Scientist: The target is a nuclear transport factor 2 family protein from Actinomycetes: MKPTNDDTIDIARVLALWGHIMDDHELGRLGEVLTEDAVWDGSAFGFDPVVGLDAITSVLSADGHARAHHTTNIVVSEGPDDEVRVRSKGLGIVDGGTVISVVYADEVRRTEDGWRISRRAIHLT

The starting binder is a nanobody, numbered sequentially rather than by an antibody scheme: EVQLLESGGGEVQPGGSLRLSCAASGFTFSRSAMSWYRQAPGKQREWVSYIFPGGVTFYAESVKGRFTISRDNAKNTLYLQMSSLRAEDTAVYYCAKPNLGLGGIGRPDKPDVWGQGTLVTVKP

A model of the two together, with the target as the first chain:
Amino acid sequence: MKPTNDDTIDIARVLALWGHIMDDHELGRLGEVLTEDAVWDGSAFGFDPVVGLDAITSVLSADGHARAHHTTNIVVSEGPDDEVRVRSKGLGIVDGGTVISVVYADEVRRTEDGWRISRRAIHLT
Amino acid sequence: EVQLLESGGGEVQPGGSLRLSCAASGFTFSRSAMSWYRQAPGKQREWVSYIFPGGVTFYAESVKGRFTISRDNAKNTLYLQMSSLRAEDTAVYYCAKPNLGLGGIGRPDKPDVWGQGTLVTVKP
């Protein structure tokens, strides 16, 4: 699917909302940024993918995440079928002021209620 | 002050079983992810397993089907049930409070706190 300029703006808002939901501990709102069947893929770190909004929410509810989540370097491009591809950097500020940088390789899908992440693969920078 | 104290290590025969325990204090155990790592002689420390507050678990491929991670939040205790043990499982095993970083998986190579370790020796 080829995104429009308006799609790019709306998708970037979803990626920014992700950071606010995490930082504000509003995990009940993750359905606003993830599809019900979303896949959270940490296989680059040796973990099995986490499948489904409820399972992802359970993992993300643990204490000890970064104090601040920033999404930067957002590039939106054509994806297969009804999906759009997004490559971005995730920057996290953790205890002691250390900064962690990762790459997000996302697939996003348009729903009745806007754009949602259907798959996020996380890689080391 | 976060403290992690492992116990339950020892010598076992191939195919044997052991249960490791880790007593945790100094943080809200029930809201924290917990993990096991191991370090074989002459090797780098490697991740073994995670468990999250909601019961989601992850295992390294080398231990899937043989090891079971569990927790008792009332006792602030983490467990690793090891079965079908092999010579390559010989290592010092460490309880860890992981750094979850970005997106809930964190940095497996850089946990926040380590225990002192407990030695597991699988006889040749």

How does it sit?

Colleague: The structures, like every gain, loss or tie, are computational estimates rather than measurements. The binder's Trp47, Tyr50, Phe58 and Ile105 gather around target Phe47, while its Phe52 and Val56 rest on target Val59, in a helix. In CDR3, Leu102 lies against the target's strands and the Gly103 backbone hydrogen-bonds to target Trp40. Binder Arg31 and Lys64 form salt bridges with target Asp63 and Asp48, respectively.

Scientist: How do G101N and P108I, both in CDR3, alter the interaction?

Colleague: It is predicted to be about the same, so the start remains the current lead. Asn101 trades a backbone hydrogen bond with target Ala66 for a bond to His65, and position 108 moves from target Phe45 to Phe47. These exchanges may roughly cancel.

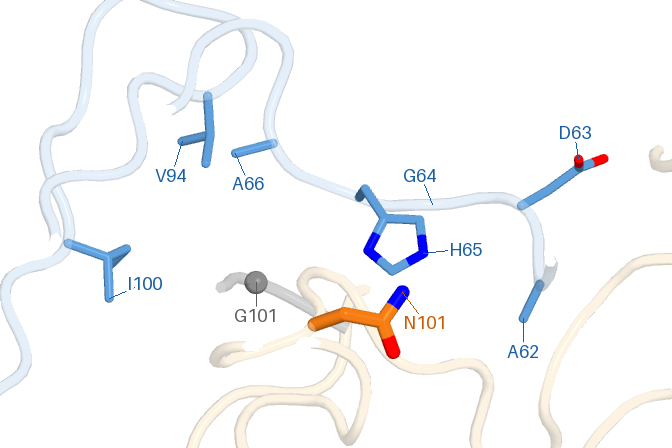
G101N near target His65 and Ala66, with the old side chain gray, the new one orange and target residues blue. These views use one predicted model apiece and draw its polar contacts as dashes; the text goes by what most predictions agree on, which may be fewer bonds.

Scientist: Would P53V in CDR2 with L100Y in CDR3 make the binder better?

Colleague: Probably not; predicted binding is worse. Pro53 and Leu100 both touch target Ala62 in the current lead, but the variant cannot be placed reliably, so its contacts offer no explanation.

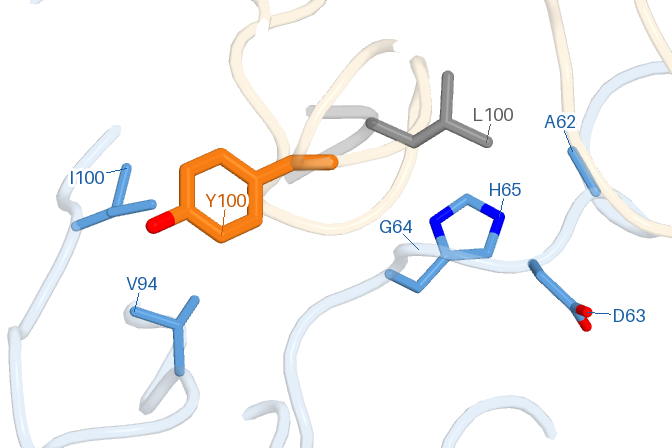
L100Y beside the target loop from Ala62 to His65.

Scientist: I'm deciding whether to order P108F alone. Does it bind better or worse?

Colleague: Neither; it is predicted to be about the same and isn't kept. Phenylalanine retains proline's contact with target Phe45 and adds Phe47, while binder Arg107 loses target Leu124. The extra aromatic contact brings no evident benefit.

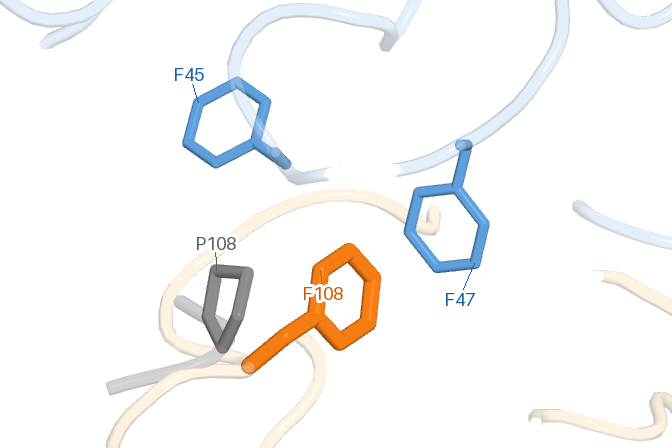
P108F with target Phe45 and Phe47.

Scientist: Do F52L in CDR2 and L100T and L102R in CDR3 make a weaker or stronger binder?

Colleague: Far weaker, by prediction, with no dependable pose. Leu102 ordinarily lies against a largely nonpolar target patch including Leu91, Ile100 and Val102, where a charge could be costly. The other mutations also change interface residues, so blame can't be assigned.

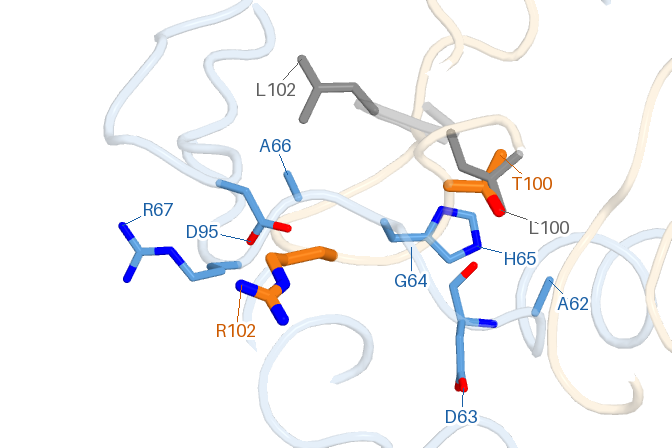
L102R and L100T near target Ala62 to Arg67 and Asp95, with the variant laid onto the earlier pose.

Scientist: What is your best estimate for G54P in CDR2?

Colleague: It weakens binding, by this estimate. Gly54 only grazes target Ser58, and the variant's placement is uncertain. The loop may need a backbone shape that glycine allows, though the contacts don't establish that.

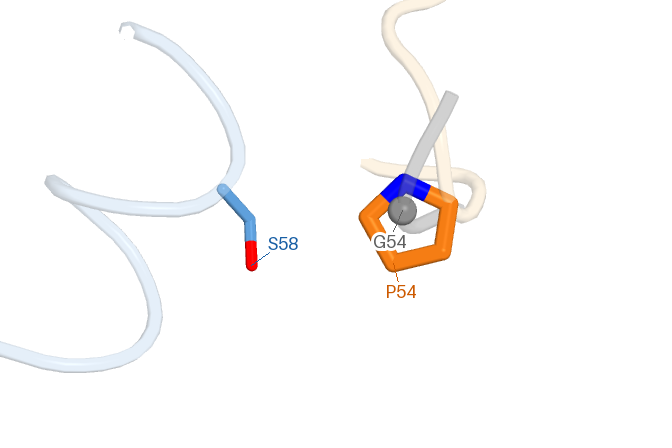
G54P beside target Ser58.

Scientist: How does G106P in CDR3 alter the interaction?

Colleague: The predicted interaction is enhanced, and this becomes the current lead. Gly106 has no steady partner, whereas proline rests against target Phe47. Binder Arg107 also gains target Val94, although binder Trp47 and Leu100 lose some packing. Proline plausibly offers the aromatic ring a nonpolar surface while steadying the loop.

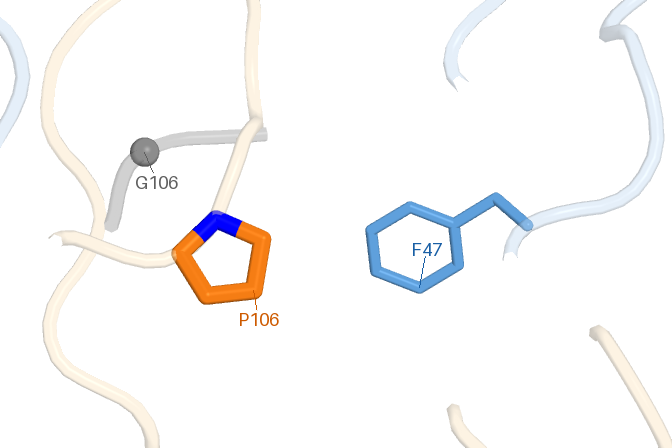
G106P beside target Phe47.

Scientist: Would F58Q in CDR2 with G101S in CDR3 make the binder better?

Colleague: Probably, yes; computed binding improves, and both join the current lead. Gln58 gives up target Val50 but still touches Phe47 and Asp48, adding a hydrogen bond to the Asp48 backbone that a phenyl ring cannot make. Ser101 loses the backbone bond to target Ala66 and makes only light contacts. The new bond may help, but this trial doesn't separate the mutations.

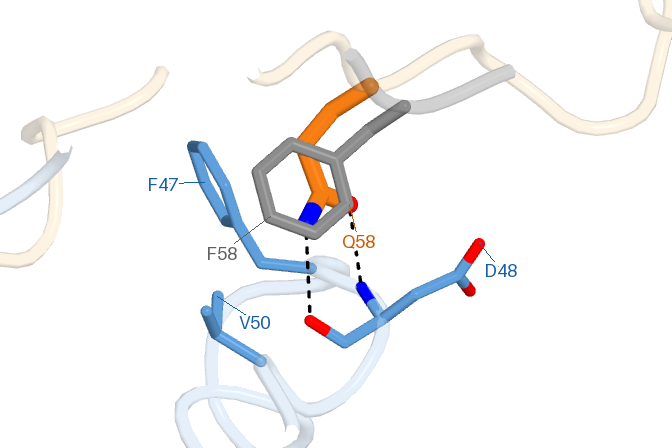
F58Q with target Phe47, Asp48 and Val50.

Scientist: If I order S32W in CDR1 with P108Y in CDR3, should I expect better or worse binding?

Colleague: Worse; predicted binding drops sharply. Ser32 only brushes target Asp63, while tryptophan presses against Asp63 and Gly64. Tyr108 loses proline's faint contact with target Phe45. A bulky ring may suit that polar loop poorly, but either mutation could be responsible.

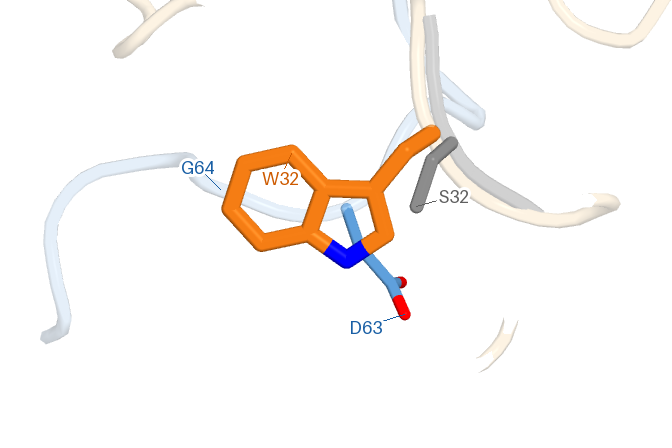
S32W with target Asp63 and Gly64.

Scientist: Do Q58L in CDR2 and G103F and P106G in CDR3 leave the binder weaker or stronger?

Colleague: Much weaker in the prediction, and the pose shifts. Leu58 touches target Val50 but lacks the bond to Asp48, Phe103 loses the backbone bond to target Trp40, and Gly106 leaves target Phe47. Three apparently useful interactions vanish together, so their individual costs are unknown.

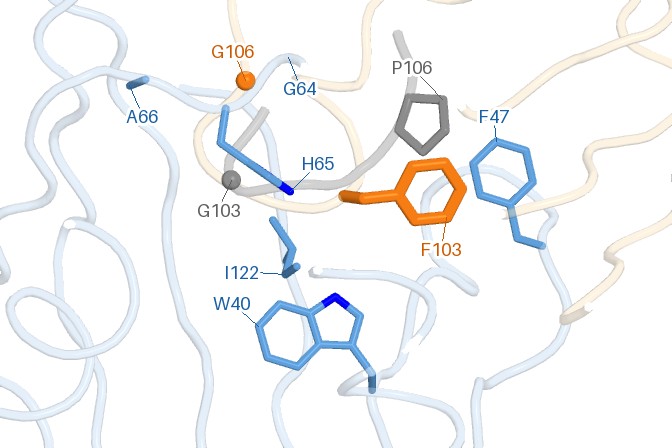
G103F and P106G near target Trp40, Phe47 and Ile122, with the old binder laid onto the new pose.

Scientist: Would you estimate that F52V in CDR2 with P108G in CDR3 strengthens, weakens or preserves binding?

Colleague: Weakens, by this estimate. Val52 still reaches target Val59, and Gly108 loses only a glancing contact with target Phe45, so the contacts explain little. Less buried surface or a floppier CDR3 might contribute.

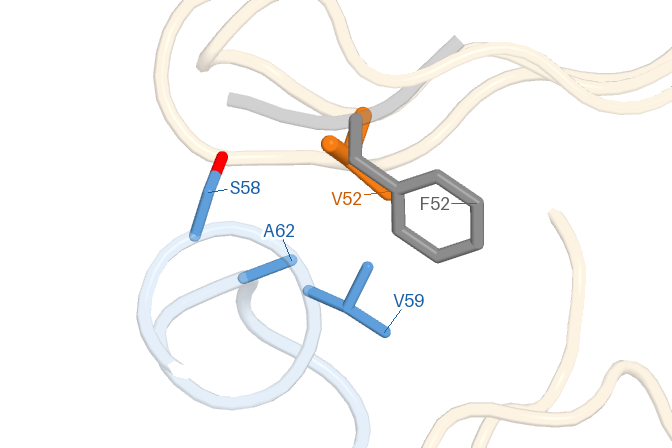
F52V with target Ser58, Val59 and Ala62.

Scientist: What do L102I and P106N, both in CDR3, do to the interaction?

Colleague: It is predicted to be greatly diminished, and the binder shifts position. Ile102 keeps target Val102 but loses Phe45. Asn106 leaves target Phe47, as does binder Ile105. Uncovering those aromatic residues may be the cost, though neither mutation is tested alone.

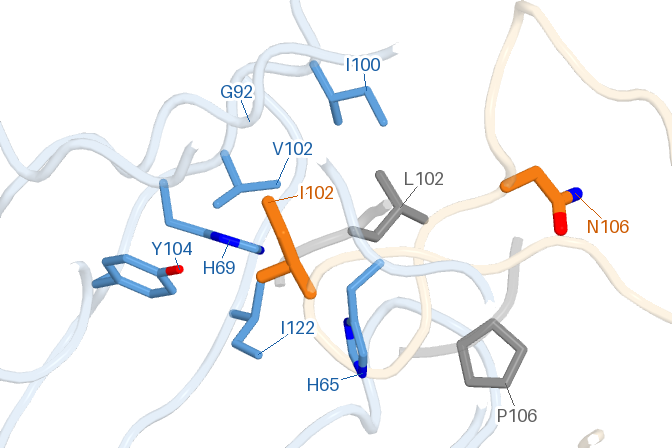
L102I and P106N near target His69, Ile100, Val102 and Ile122.

Scientist: Would F52M and G54L in CDR2, plus L102M in CDR3, be an improvement?

Colleague: Probably not; modelled binding is far worse. Met52 keeps target Val59, Leu54 settles against target Ser58, and Met102 exchanges target Phe45 and Val102 for other strand residues, including His69 and Leu91. However, the salt bridges to target Asp63 and Asp48 both disappear, which may outweigh the added packing.

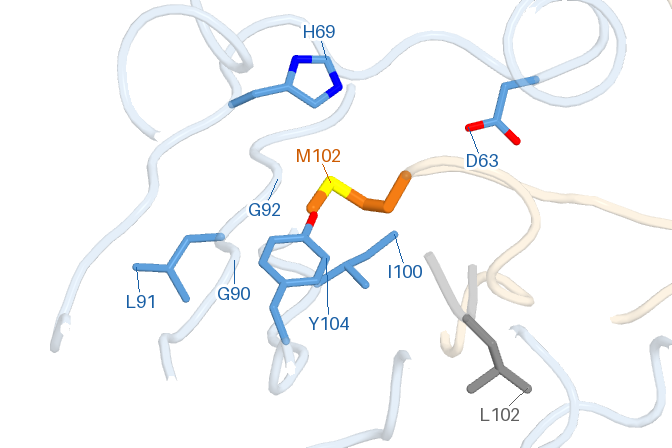
L102M near target His69, Gly90 to Gly92 and Ile100, with the old binder laid onto the new pose.

Scientist: I'm weighing an order for N99L, P108F and K110A together, all in CDR3. Better or worse than the current lead?

Colleague: Better; predicted binding improves, and all three are carried forward. Phe108 lies against target Phe45, which proline only skims, and binder Trp47 regains target Gly46 and Phe47. Positions 99 and 110 have no steady target contact before or after, but might influence loop shape. P108F alone is neutral in the starting design, so it can't simply take the credit.

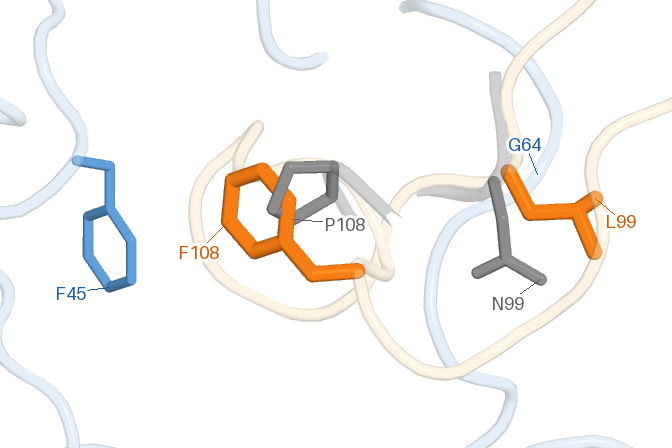
P108F and N99L with target Phe45 and Gly64, with the old binder laid onto the new pose.

Scientist: Does I105D in CDR3 make it a weaker or stronger binder?

Colleague: Far weaker, as computed. Isoleucine touches target Phe45 and Ile122, while aspartate retains only Phe45. A carboxylate probably pays heavily for shedding water among these nonpolar side chains.

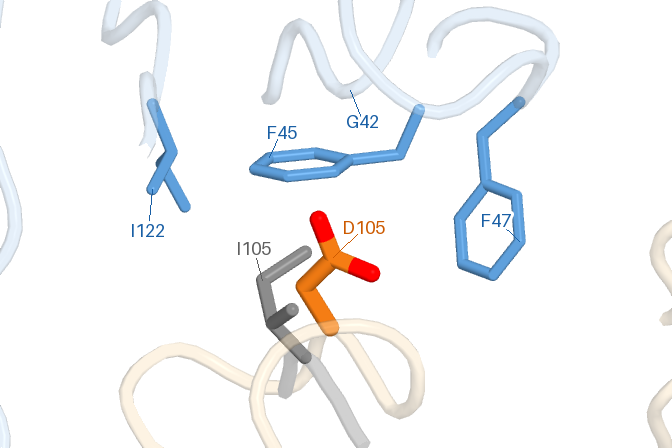
I105D with target Gly42, Phe45, Phe47 and Ile122.

Scientist: Could you give me your best estimate for Q58N in CDR2?

Colleague: It greatly weakens binding, by this estimate. Asparagine still hydrogen-bonds to target Asp48, but loses glutamine's bond to that residue's backbone and its contact with target Phe47. Binder Trp47 loses that ring too. With one methylene fewer, the side chain seems too short to do both jobs.

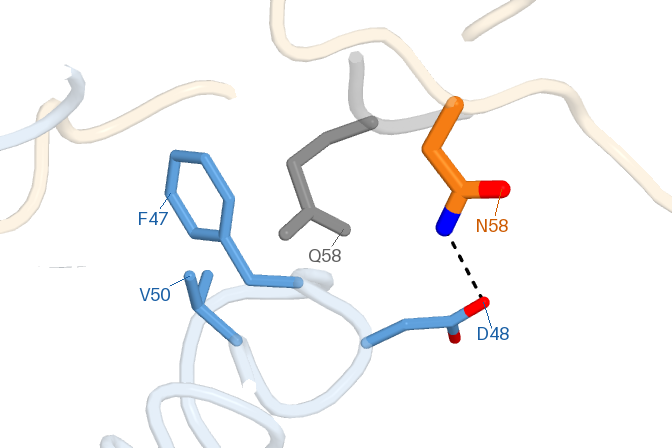
Q58N with target Phe47, Asp48 and Val50.

Scientist: How do V56L in CDR2 and L100F and R107M in CDR3 alter the interaction?

Colleague: The modelled interaction is diminished. Leu56 keeps target Val59 and adds Val50, and Met107 keeps target Ile100. Phe100 moves from target Ala62 and His65 to Val94 and Ile100, while binder Leu102 loses target Gly90. That rearrangement might be unfavorable, but the contacts single out no cause.

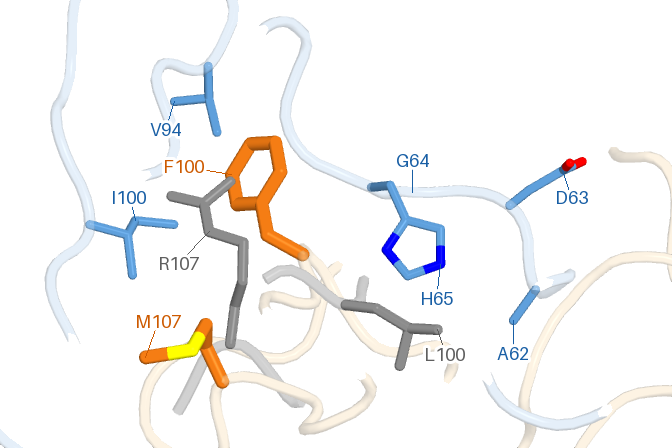
L100F and R107M near target Ala62 to His65, Val94 and Ile100.

Scientist: Would Q58I in CDR2 make the binder better?

Colleague: Probably not; it is expected to bind far worse. Isoleucine still touches target Phe47, but its side chain cannot hydrogen-bond to the target's Asp48 backbone. This suggests that the polar tip is much of glutamine's value here.

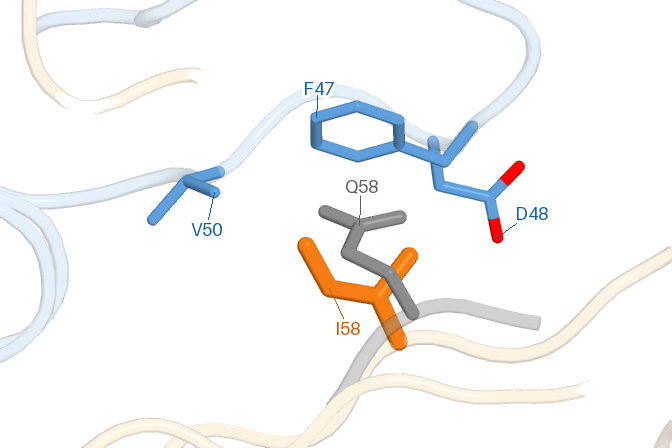
Q58I with target Phe47, Asp48 and Val50.

Scientist: Which design comes out best overall?

Colleague: The one carrying F58Q, N99L, G101S, G106P, P108F and K110A. It is predicted to bind far better than the start, with a confidently modelled interface. Its sequence is: EVQLLESGGGEVQPGGSLRLSCAASGFTFSRSAMSWYRQAPGKQREWVSYIFPGGVTQYAESVKGRFTISRDNAKNTLYLQMSSLRAEDTAVYYCAKPLLSLGGIPRFDAPDVWGQGTLVTVKP

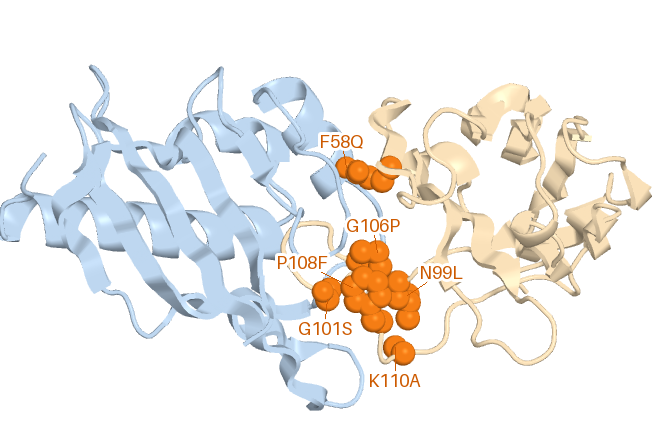
The final complex, with the target pale blue, the binder pale orange and side chains that differ from the start as orange spheres.

Scientist: So what does this target want from a binder?

Colleague: The predictions favor nonpolar cover for its two loop phenylalanines: binder Trp47, Tyr50, Phe52 and Pro106 around target Phe47, and binder Ile105 and Phe108 against target Phe45. At binder position 58 they favor glutamine, which both touches target Phe47 and bonds to the Asp48 backbone.

The favored design also keeps binder Leu102 on the target's strands, Gly103 bonded to target Trp40, Phe52 and Val56 on target Val59, Leu100 against target Ala62 and His65, and Lys64 paired with target Asp48, though none of these is tested alone.

The predictions argue most directly against aspartate at binder position 105, asparagine or isoleucine at 58, and proline at 54. More tentatively, they discourage charge at 102 and bulky rings at 32, 100 or 103. They also warn against adding packing at the expense of existing hydrogen bonds and salt bridges.